User: The target is a peptidase A2 domain-containing protein from Candidatus Andersenbacteria bacterium RIFCSPHIGHO2_12_FULL_45_11: MKFAYKKSFVDPVPGFETGLIYRPIIPIILVGHTGELRFNALVDTGSDQTILPLVDVESITGLTIDRSIVSSVQGRLEHHTENLFLGNATRLRLSNDEVEYEFPGPVWFSDDGNSPAILGHSGFLEFFNISFNGSAKELTITPNDNFKGTTKKLSW

The starting design is a 67-residue minibinder: SERERIENVAAVVARELKQERGIAYHRLSDAAEEVLAEQGEELMRMSNAQAARRLRRAMLEWVRRHR

Folding the sequences together gives this model.
Amino acid sequence: MKFAYKKSFVDPVPGFETGLIYRPIIPIILVGHTGELRFNALVDTGSDQTILPLVDVESITGLTIDRSIVSSVQGRLEHHTENLFLGNATRLRLSNDEVEYEFPGPVWFSDDGNSPAILGHSGFLEFFNISFNGSAKELTITPNDNFKGTTKKLSW
Amino acid sequence: SERERIENVAAVVARELKQERGIAYHRLSDAAEEVLAEQGEELMRMSNAQAARRLRRAMLEWVRRHR
């Protein structure tokens, strides 16, 4: 499964003033009981956790987020504390025109609505072999031996 | 190119919105992608000043809807 990188805004620096970079950001779907939510998520080898912002999650998906299972972090977003809540029985879906993968968590939910959606080691990278092509600005994603989900070929 | 010109205008608008409103770049990037997909050809026919005003309004509206 292949995805093109997406353009992202960054602060310009002297000698590099465009303020635009390409990043491996892909669409991911949080699957719930009553609905689903789509996120543009960064594939991030520097993140231990898969993290989604907790915005309209319970009302749209019908998932229950147990706020007693918490990890507090500072410095990820400057100058404030962020709480991460572990999702119960979460499922993610990754698809293109030809194939669809659906797989379990864990997924953590940030109480900061400005939190980026991040696909980290736990809950994503452990399930997939990923090749990043910086010249073509694309990534290729293939399930590995740890993948615990389902694969659906989209019939044509 | 005109597309590249409008993308650079969007980057300036995004920087201003981040500084003025504290909106994270990843949200502004998503907003700009959507606005450019929907209005890109119209924006390319505008001056930089006109495009900046339209981009600012449309990106803020997107951010409000996708909180």

Where do they meet?

Advisor: The binder's first two helices surround Phe9, on a target strand, with Ala10, Ala11, Ala14, Tyr25, Leu28, Ser29 and Ala32. Polar contacts reach target Lys6, Lys7, Asp11, Asn40 and Asn114. Every structure and change in binding described here is predicted, not measured.

User: Call the best binder so far the parent sequence. Does editing its alanine 24 to serine and histidine 26 to serine tighten or loosen the complex?

Advisor: It tightens the modelled complex, and this mutant becomes the parent sequence. In the binder's loop, Ser24 adds hydrogen bonds to target Asn114, which alanine only rested against. Ser26, in helix 2, gives up histidine's contacts with target Asn114 and Ser115 but stays against Pro116. Binder Gly22 and Glu33 also gain hydrogen bonds, to target Asn114 and Asn40 respectively. Small polar residues may let the loops fit together, though neither edit can be credited alone.

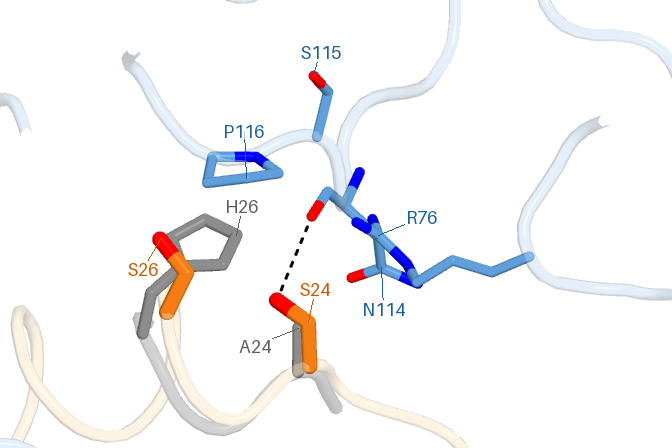
Alanine 24 to serine and histidine 26 to serine near target Asn114, Ser115 and Pro116, with old side chains gray, new ones orange and target residues blue. Dashes in these pictures mark polar contacts in a single prediction; some don't hold up in repeat predictions, and the text doesn't count them.

User: Would tyrosine 25 to phenylalanine with leucine 28 to methionine disrupt binding?

Advisor: Yes, predicted binding is severely disrupted. Both helix 2 positions still touch target Phe9, but phenylalanine lacks the hydroxyl that bonds to target Asp11. The more flexible methionine may add to the cost.

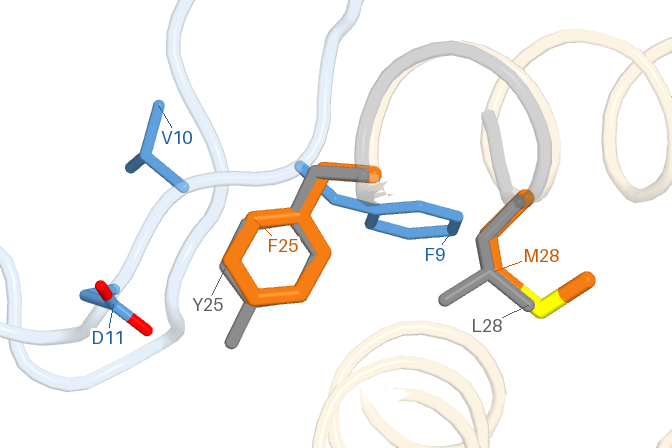
Tyrosine 25 to phenylalanine and leucine 28 to methionine, with target Phe9, Val10 and Asp11.

User: After aspartate 30 to glutamate, does the binder bind more or less avidly?

Advisor: Less avidly, the prediction suggests. This helix 2 residue keeps its hydrogen bond to target Asn40, but binder Glu33 loses its own, and the backbones of binder Gly22 and Ser24 let go of target Asn114. The longer side chain may nudge the binder out of register.

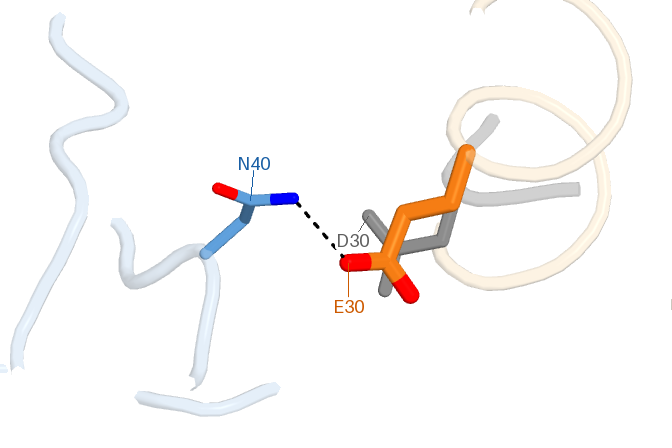
Aspartate 30 to glutamate, with target Asn40.

User: Does tyrosine 25 to phenylalanine alone leave affinity intact?

Advisor: No, predicted affinity drops. The ring still lies against target Phe9, Val10 and Asp11, so the missing hydrogen bond to Asp11 is the likely cause. The loss is smaller than with Met28 also in the binder, suggesting that methionine does harm in that pair.

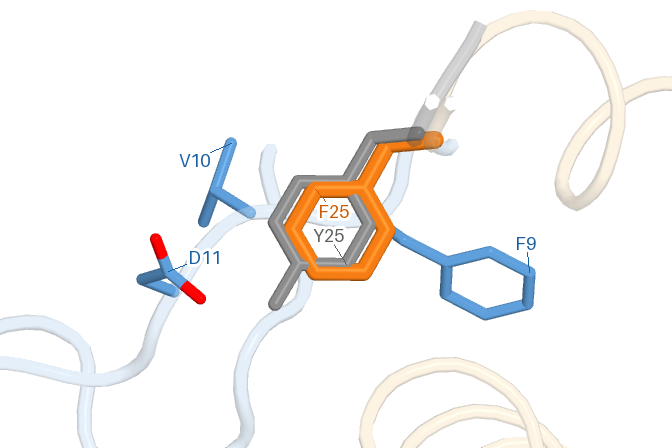
Tyrosine 25 to phenylalanine, with target Phe9, Val10 and Asp11.

User: Does alanine 32 to proline tighten or loosen the complex?

Advisor: It greatly loosens the modelled complex. Binder Ala32 sits against target Phe9, whereas the mutant cannot be placed reliably. Proline lacks a backbone amide hydrogen and probably distorts helix 2.

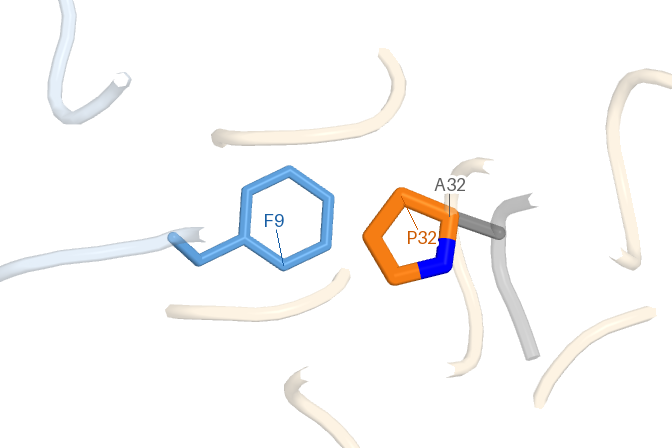
Alanine 32 to proline, overlaid on the parent's pose beside target Phe9.

User: Would asparagine 8 to arginine, glutamine 19 to glutamate, serine 29 to aspartate and methionine 59 to phenylalanine disrupt binding?

Advisor: No, they enhance predicted binding, and all four enter the parent sequence. In helix 2, Asp29 keeps serine's hydrogen bond to the target's Phe9 backbone, shifts its packing to target Ser8 and bonds to it too, as suits a carboxylate. In helix 1, Arg8 rests on target Thr18, which asparagine only grazed. Binder Glu19 and Phe59 make no lasting target contact. Elsewhere, binder Ala11 reaches target Gly19, and binder Lys18 forms a salt bridge with target Asp11. The edits' separate shares are unknown.

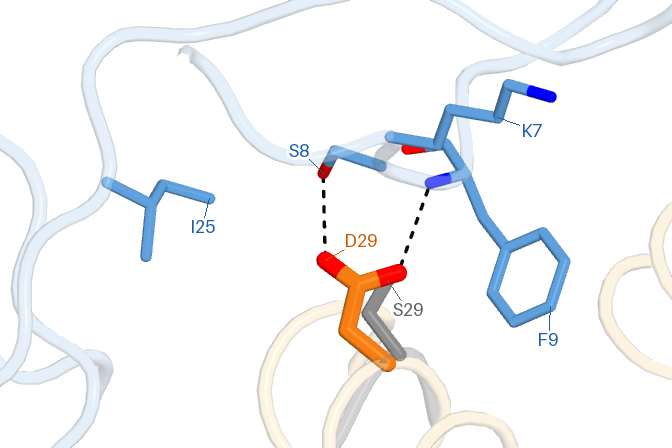
Serine 29 to aspartate, with target Lys7, Ser8 and Phe9.

User: After aspartate 30 to alanine, is binding more or less avid?

Advisor: Far less avid, by prediction. Alanine cannot make aspartate's hydrogen bond to target Asn40, and binder Gly22 and Ser24 lose bonds to target Asn114. Since glutamate also falls short, both the polar group and its reach seem to matter.

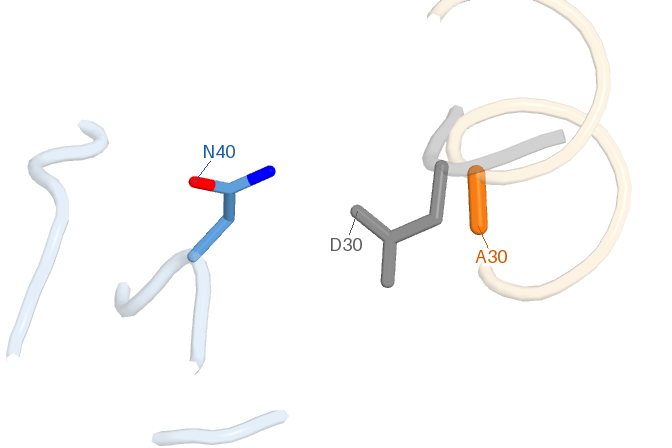
Aspartate 30 to alanine, with target Asn40.

User: Do alanine 11 to glutamate, arginine 15 to methionine, lysine 18 to methionine and glutamate 33 to glutamine leave affinity intact?

Advisor: No, computed affinity falls sharply, and no dependable arrangement emerges. The edits remove the charges that pair binder Lys18 with target Asp11 and binder Glu33 with target Lys6. They also replace the arginine lying on target Pro12 and put a carboxylate where alanine meets the hydrophobic target Phe9 and Leu20. Any of these could contribute.

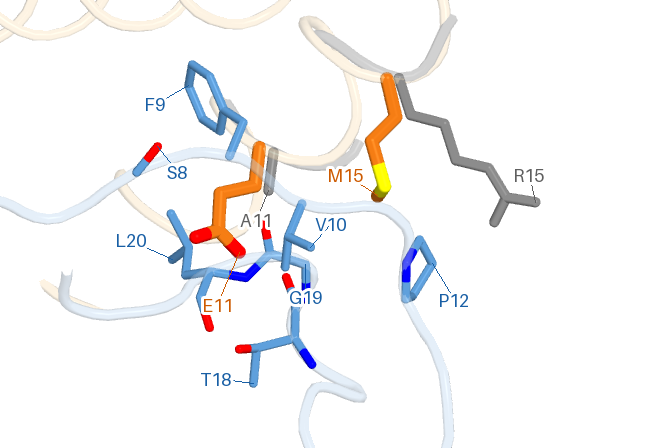
Alanine 11 to glutamate and arginine 15 to methionine, overlaid on the parent's pose near target Phe9, Pro12 and Leu20.

User: Does asparagine 48 to aspartate tighten or loosen the complex?

Advisor: It tightens the modelled complex, so Asp48 joins the parent sequence. This helix 3 position has no persistent target contact before or after, so the contacts do not explain the gain.

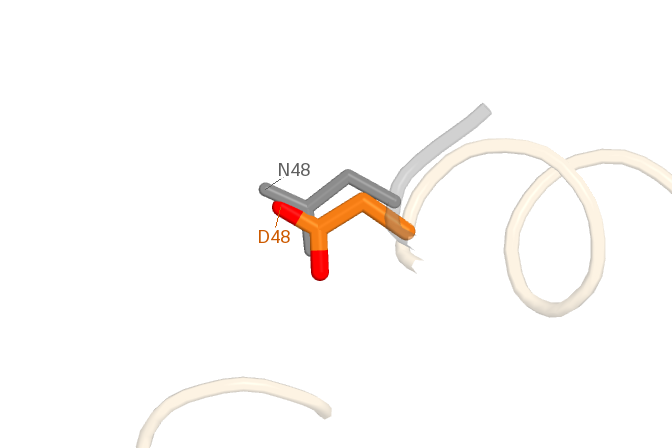
Asparagine 48 to aspartate, with no target residue near enough to draw.

User: Would glycine 22 to tyrosine disrupt binding?

Advisor: Yes, predicted binding weakens. This loop residue's backbone still bonds to target Asn114, so the contacts offer no explanation. Perhaps the loop prefers a backbone shape that comes more easily to glycine.

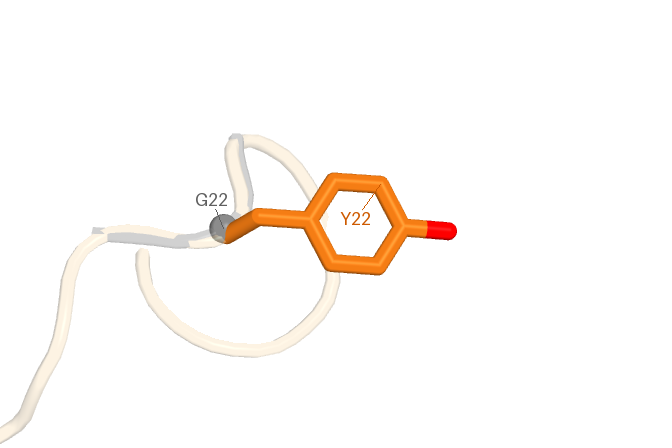
Glycine 22 to tyrosine, with no target residue near enough to draw.

User: After tyrosine 25 to methionine, does the binder bind more or less avidly?

Advisor: Much less avidly in the model, with no trustworthy placement. Methionine has neither the ring that covers target Phe9 and Val10 nor the hydroxyl for target Asp11. Phenylalanine costs less, albeit in an earlier parent sequence, which suggests the ring itself has value.

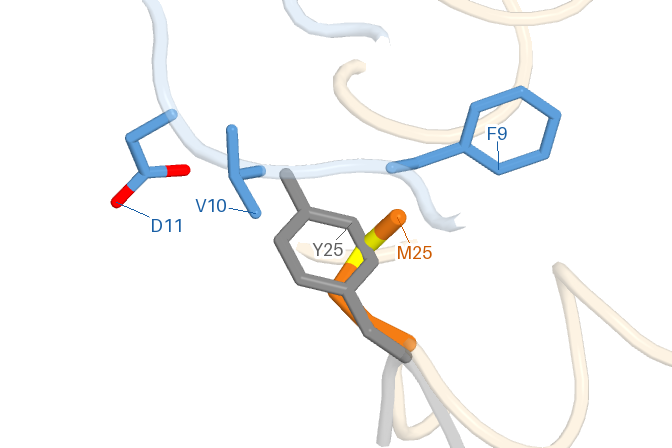
Tyrosine 25 to methionine, with target Phe9, Val10 and Asp11.

User: Does aspartate 29 to glutamine leave affinity intact?

Advisor: No, predicted affinity drops. Glutamine bonds to the target backbone at Lys7 and Phe9 but abandons target Ser8, and binder Ser26 loses a bond it makes to the target's Asn114 backbone in the current parent sequence. The shorter, charged aspartate seems to fit this strand better.

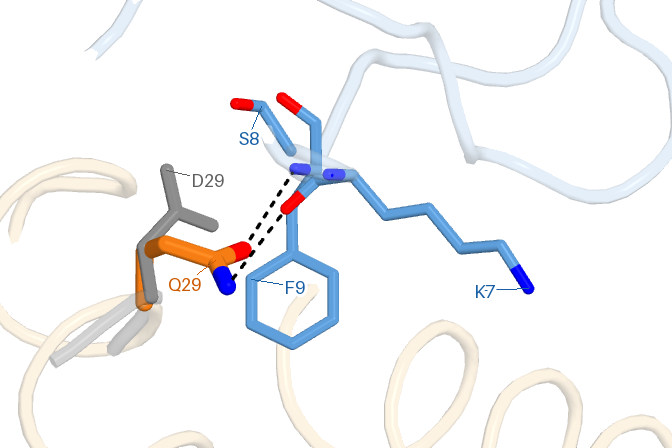
Aspartate 29 to glutamine, with target Lys7, Ser8 and Phe9.

User: Do glutamate 7 to glutamine, arginine 15 to leucine, isoleucine 23 to leucine and glutamate 33 to isoleucine tighten or loosen the complex?

Advisor: They loosen the modelled complex drastically, leaving its geometry uncertain. Binder Glu7 and Glu33 pair with target Lys7 and Lys6, so losing both charges is a plausible cause. The edits at binder Arg15, on target Pro12, and binder Ile23, which just brushes target Asn114, may also matter.

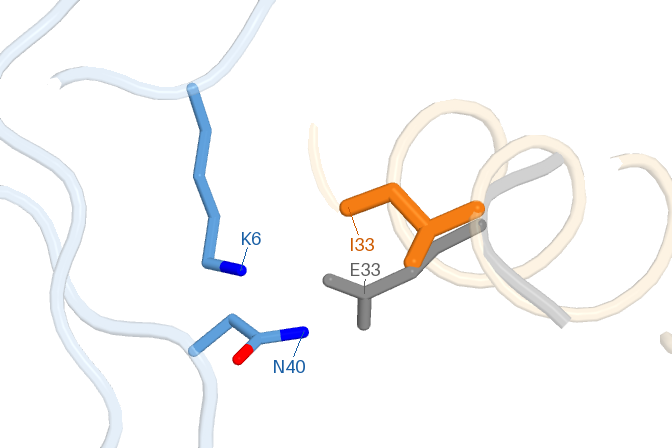
Glutamate 33 to isoleucine, overlaid on the parent's pose near target Lys6 and Asn40.

User: Would glutamate 33 to glutamine alone disrupt binding?

Advisor: Yes, binding is predicted to weaken. This helix 2 residue keeps its hydrogen bond to target Asn40 but loses the salt bridge to target Lys6. With size nearly unchanged, that points to the charge.

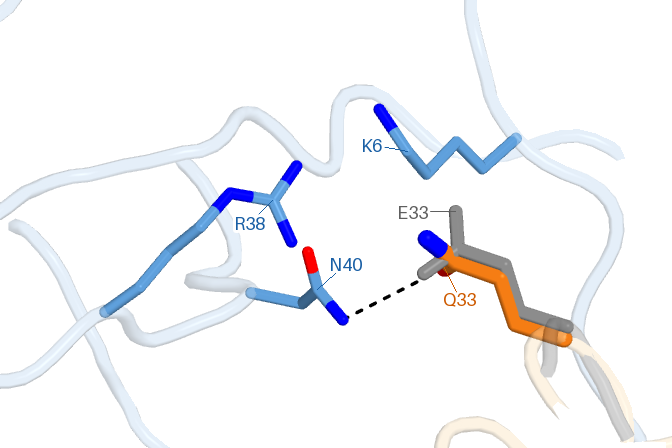
Glutamate 33 to glutamine, with target Lys6, Arg38 and Asn40.

User: After glutamate 7 to arginine and leucine 28 to isoleucine, is binding more or less avid?

Advisor: Far less avid, by prediction, and the mutant's position is unresolved. Arginine puts a positive charge on helix 1 where glutamate paired with target Lys7, likely repelling it. Isoleucine branches nearer the backbone and may fit target Phe9 less well than leucine. Neither edit is isolated here.

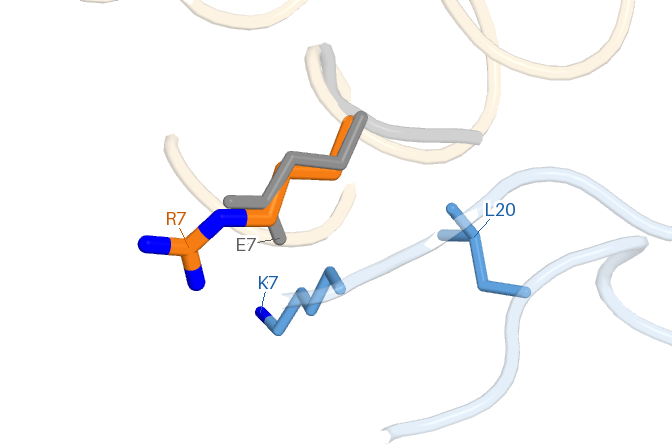
Glutamate 7 to arginine, overlaid on the parent's pose near target Lys7 and Leu20.

User: Do arginine 15 to aspartate and tyrosine 25 to phenylalanine leave affinity intact?

Advisor: No, computed affinity drops steeply, with no convincing bound structure. Phenylalanine again lacks the hydroxyl for target Asp11. Aspartate may compound this by being too short to cover target Pro12 as arginine does, and by bringing negative charge toward that acidic loop.

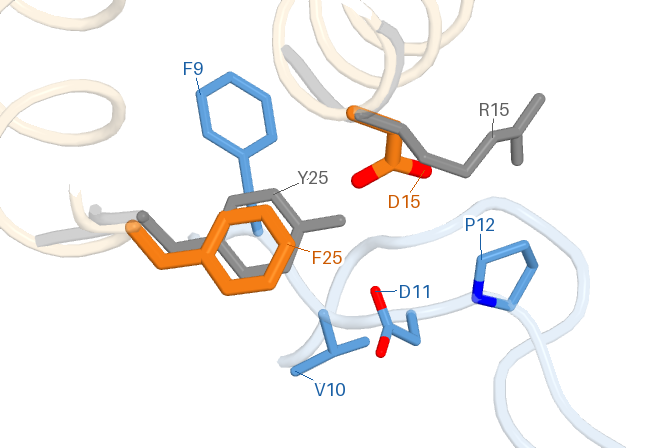
Arginine 15 to aspartate and tyrosine 25 to phenylalanine, overlaid on the parent's pose near target Phe9, Asp11 and Pro12.

User: Do arginine 15 to glutamine, lysine 18 to arginine, aspartate 29 to leucine and glutamate 33 to aspartate tighten or loosen the complex?

Advisor: They greatly loosen the modelled complex, and the new contacts cannot be read reliably. Leucine's side chain cannot replace aspartate's hydrogen bonds to target Ser8 and Phe9, and binder Asp33 may fall short of target Lys6. The helix 1 edits could also disturb contacts with target Pro12 and Asp11.

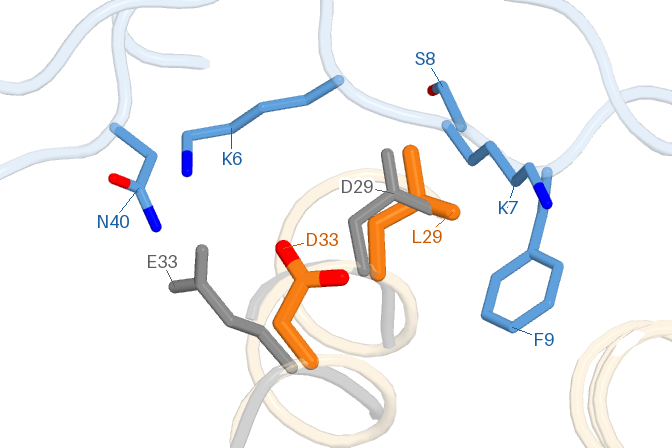
Aspartate 29 to leucine and glutamate 33 to aspartate, overlaid on the parent's pose near target Lys6, Ser8, Phe9 and Asn40.

User: Would alanine 11 to phenylalanine with tryptophan 62 to tyrosine disrupt binding?

Advisor: Yes, predicted binding suffers badly. Binder Phe11 still touches target Phe9 and Gly19 but trades Leu20 for Pro12. Binder Arg27 gains a hydrogen bond to target Asn114, yet binder Arg8 and Ala10 come off target Thr18 and Phe9, as though the ring wedges helix 1 away. Position 62, in helix 3, holds no target contact either way but could affect the fold.

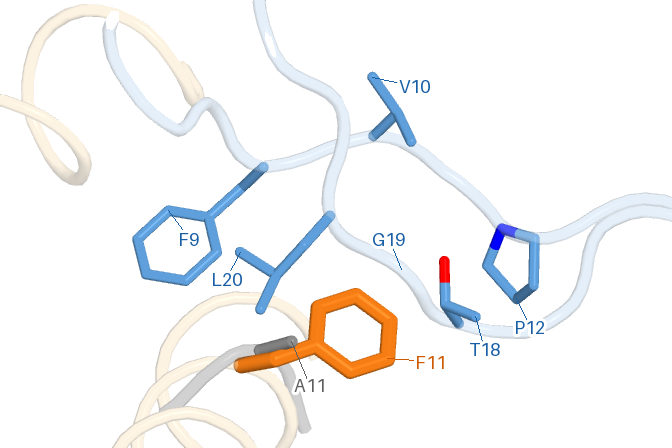
Alanine 11 to phenylalanine, with target Phe9, Pro12, Gly19 and Leu20.

User: Which design comes out best overall?

Advisor: The one carrying Arg8, Glu19, Ser24, Ser26, Asp29, Asp48 and Phe59. It is predicted to bind far better than the starting design, and its interface is modelled with confidence.

Its sequence is: SERERIERVAAVVARELKEERGISYSRLDDAAEEVLAEQGEELMRMSDAQAARRLRRAFLEWVRRHR

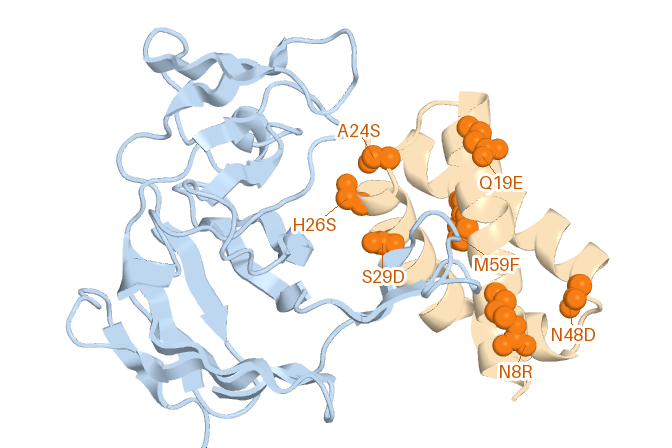
The whole final complex, with the target pale blue, the binder pale orange and side chains that differ from the start as orange spheres.

User: What does this target want from a binder?

Advisor: The predictions favor a snug hydrophobic cradle for target Phe9, built from small alanines at binder positions 10, 11, 14 and 32, plus Leu28 and Tyr25, whose hydroxyl also reaches target Asp11.

Around it they favor matched charges: binder Glu7 and Glu33 facing target Lys7 and Lys6, and binder Lys18 facing target Asp11. Short carboxylates at binder positions 29 and 30 suit target Ser8 and Asn40. Small binder residues, Gly22, Ser24 and Ser26, suit the target's Asn114 loop, while the long binder Arg8 and Arg15 lie on target Thr18 and Pro12.

They disfavor proline at binder position 32, tyrosine at 22, removing Tyr25's hydroxyl or ring, neutralizing Asp30 or Glu33, and lengthening residue 29 or 30. Bulk at position 11 and positive charge at 7 also look risky, though that evidence comes only from mutants with several edits.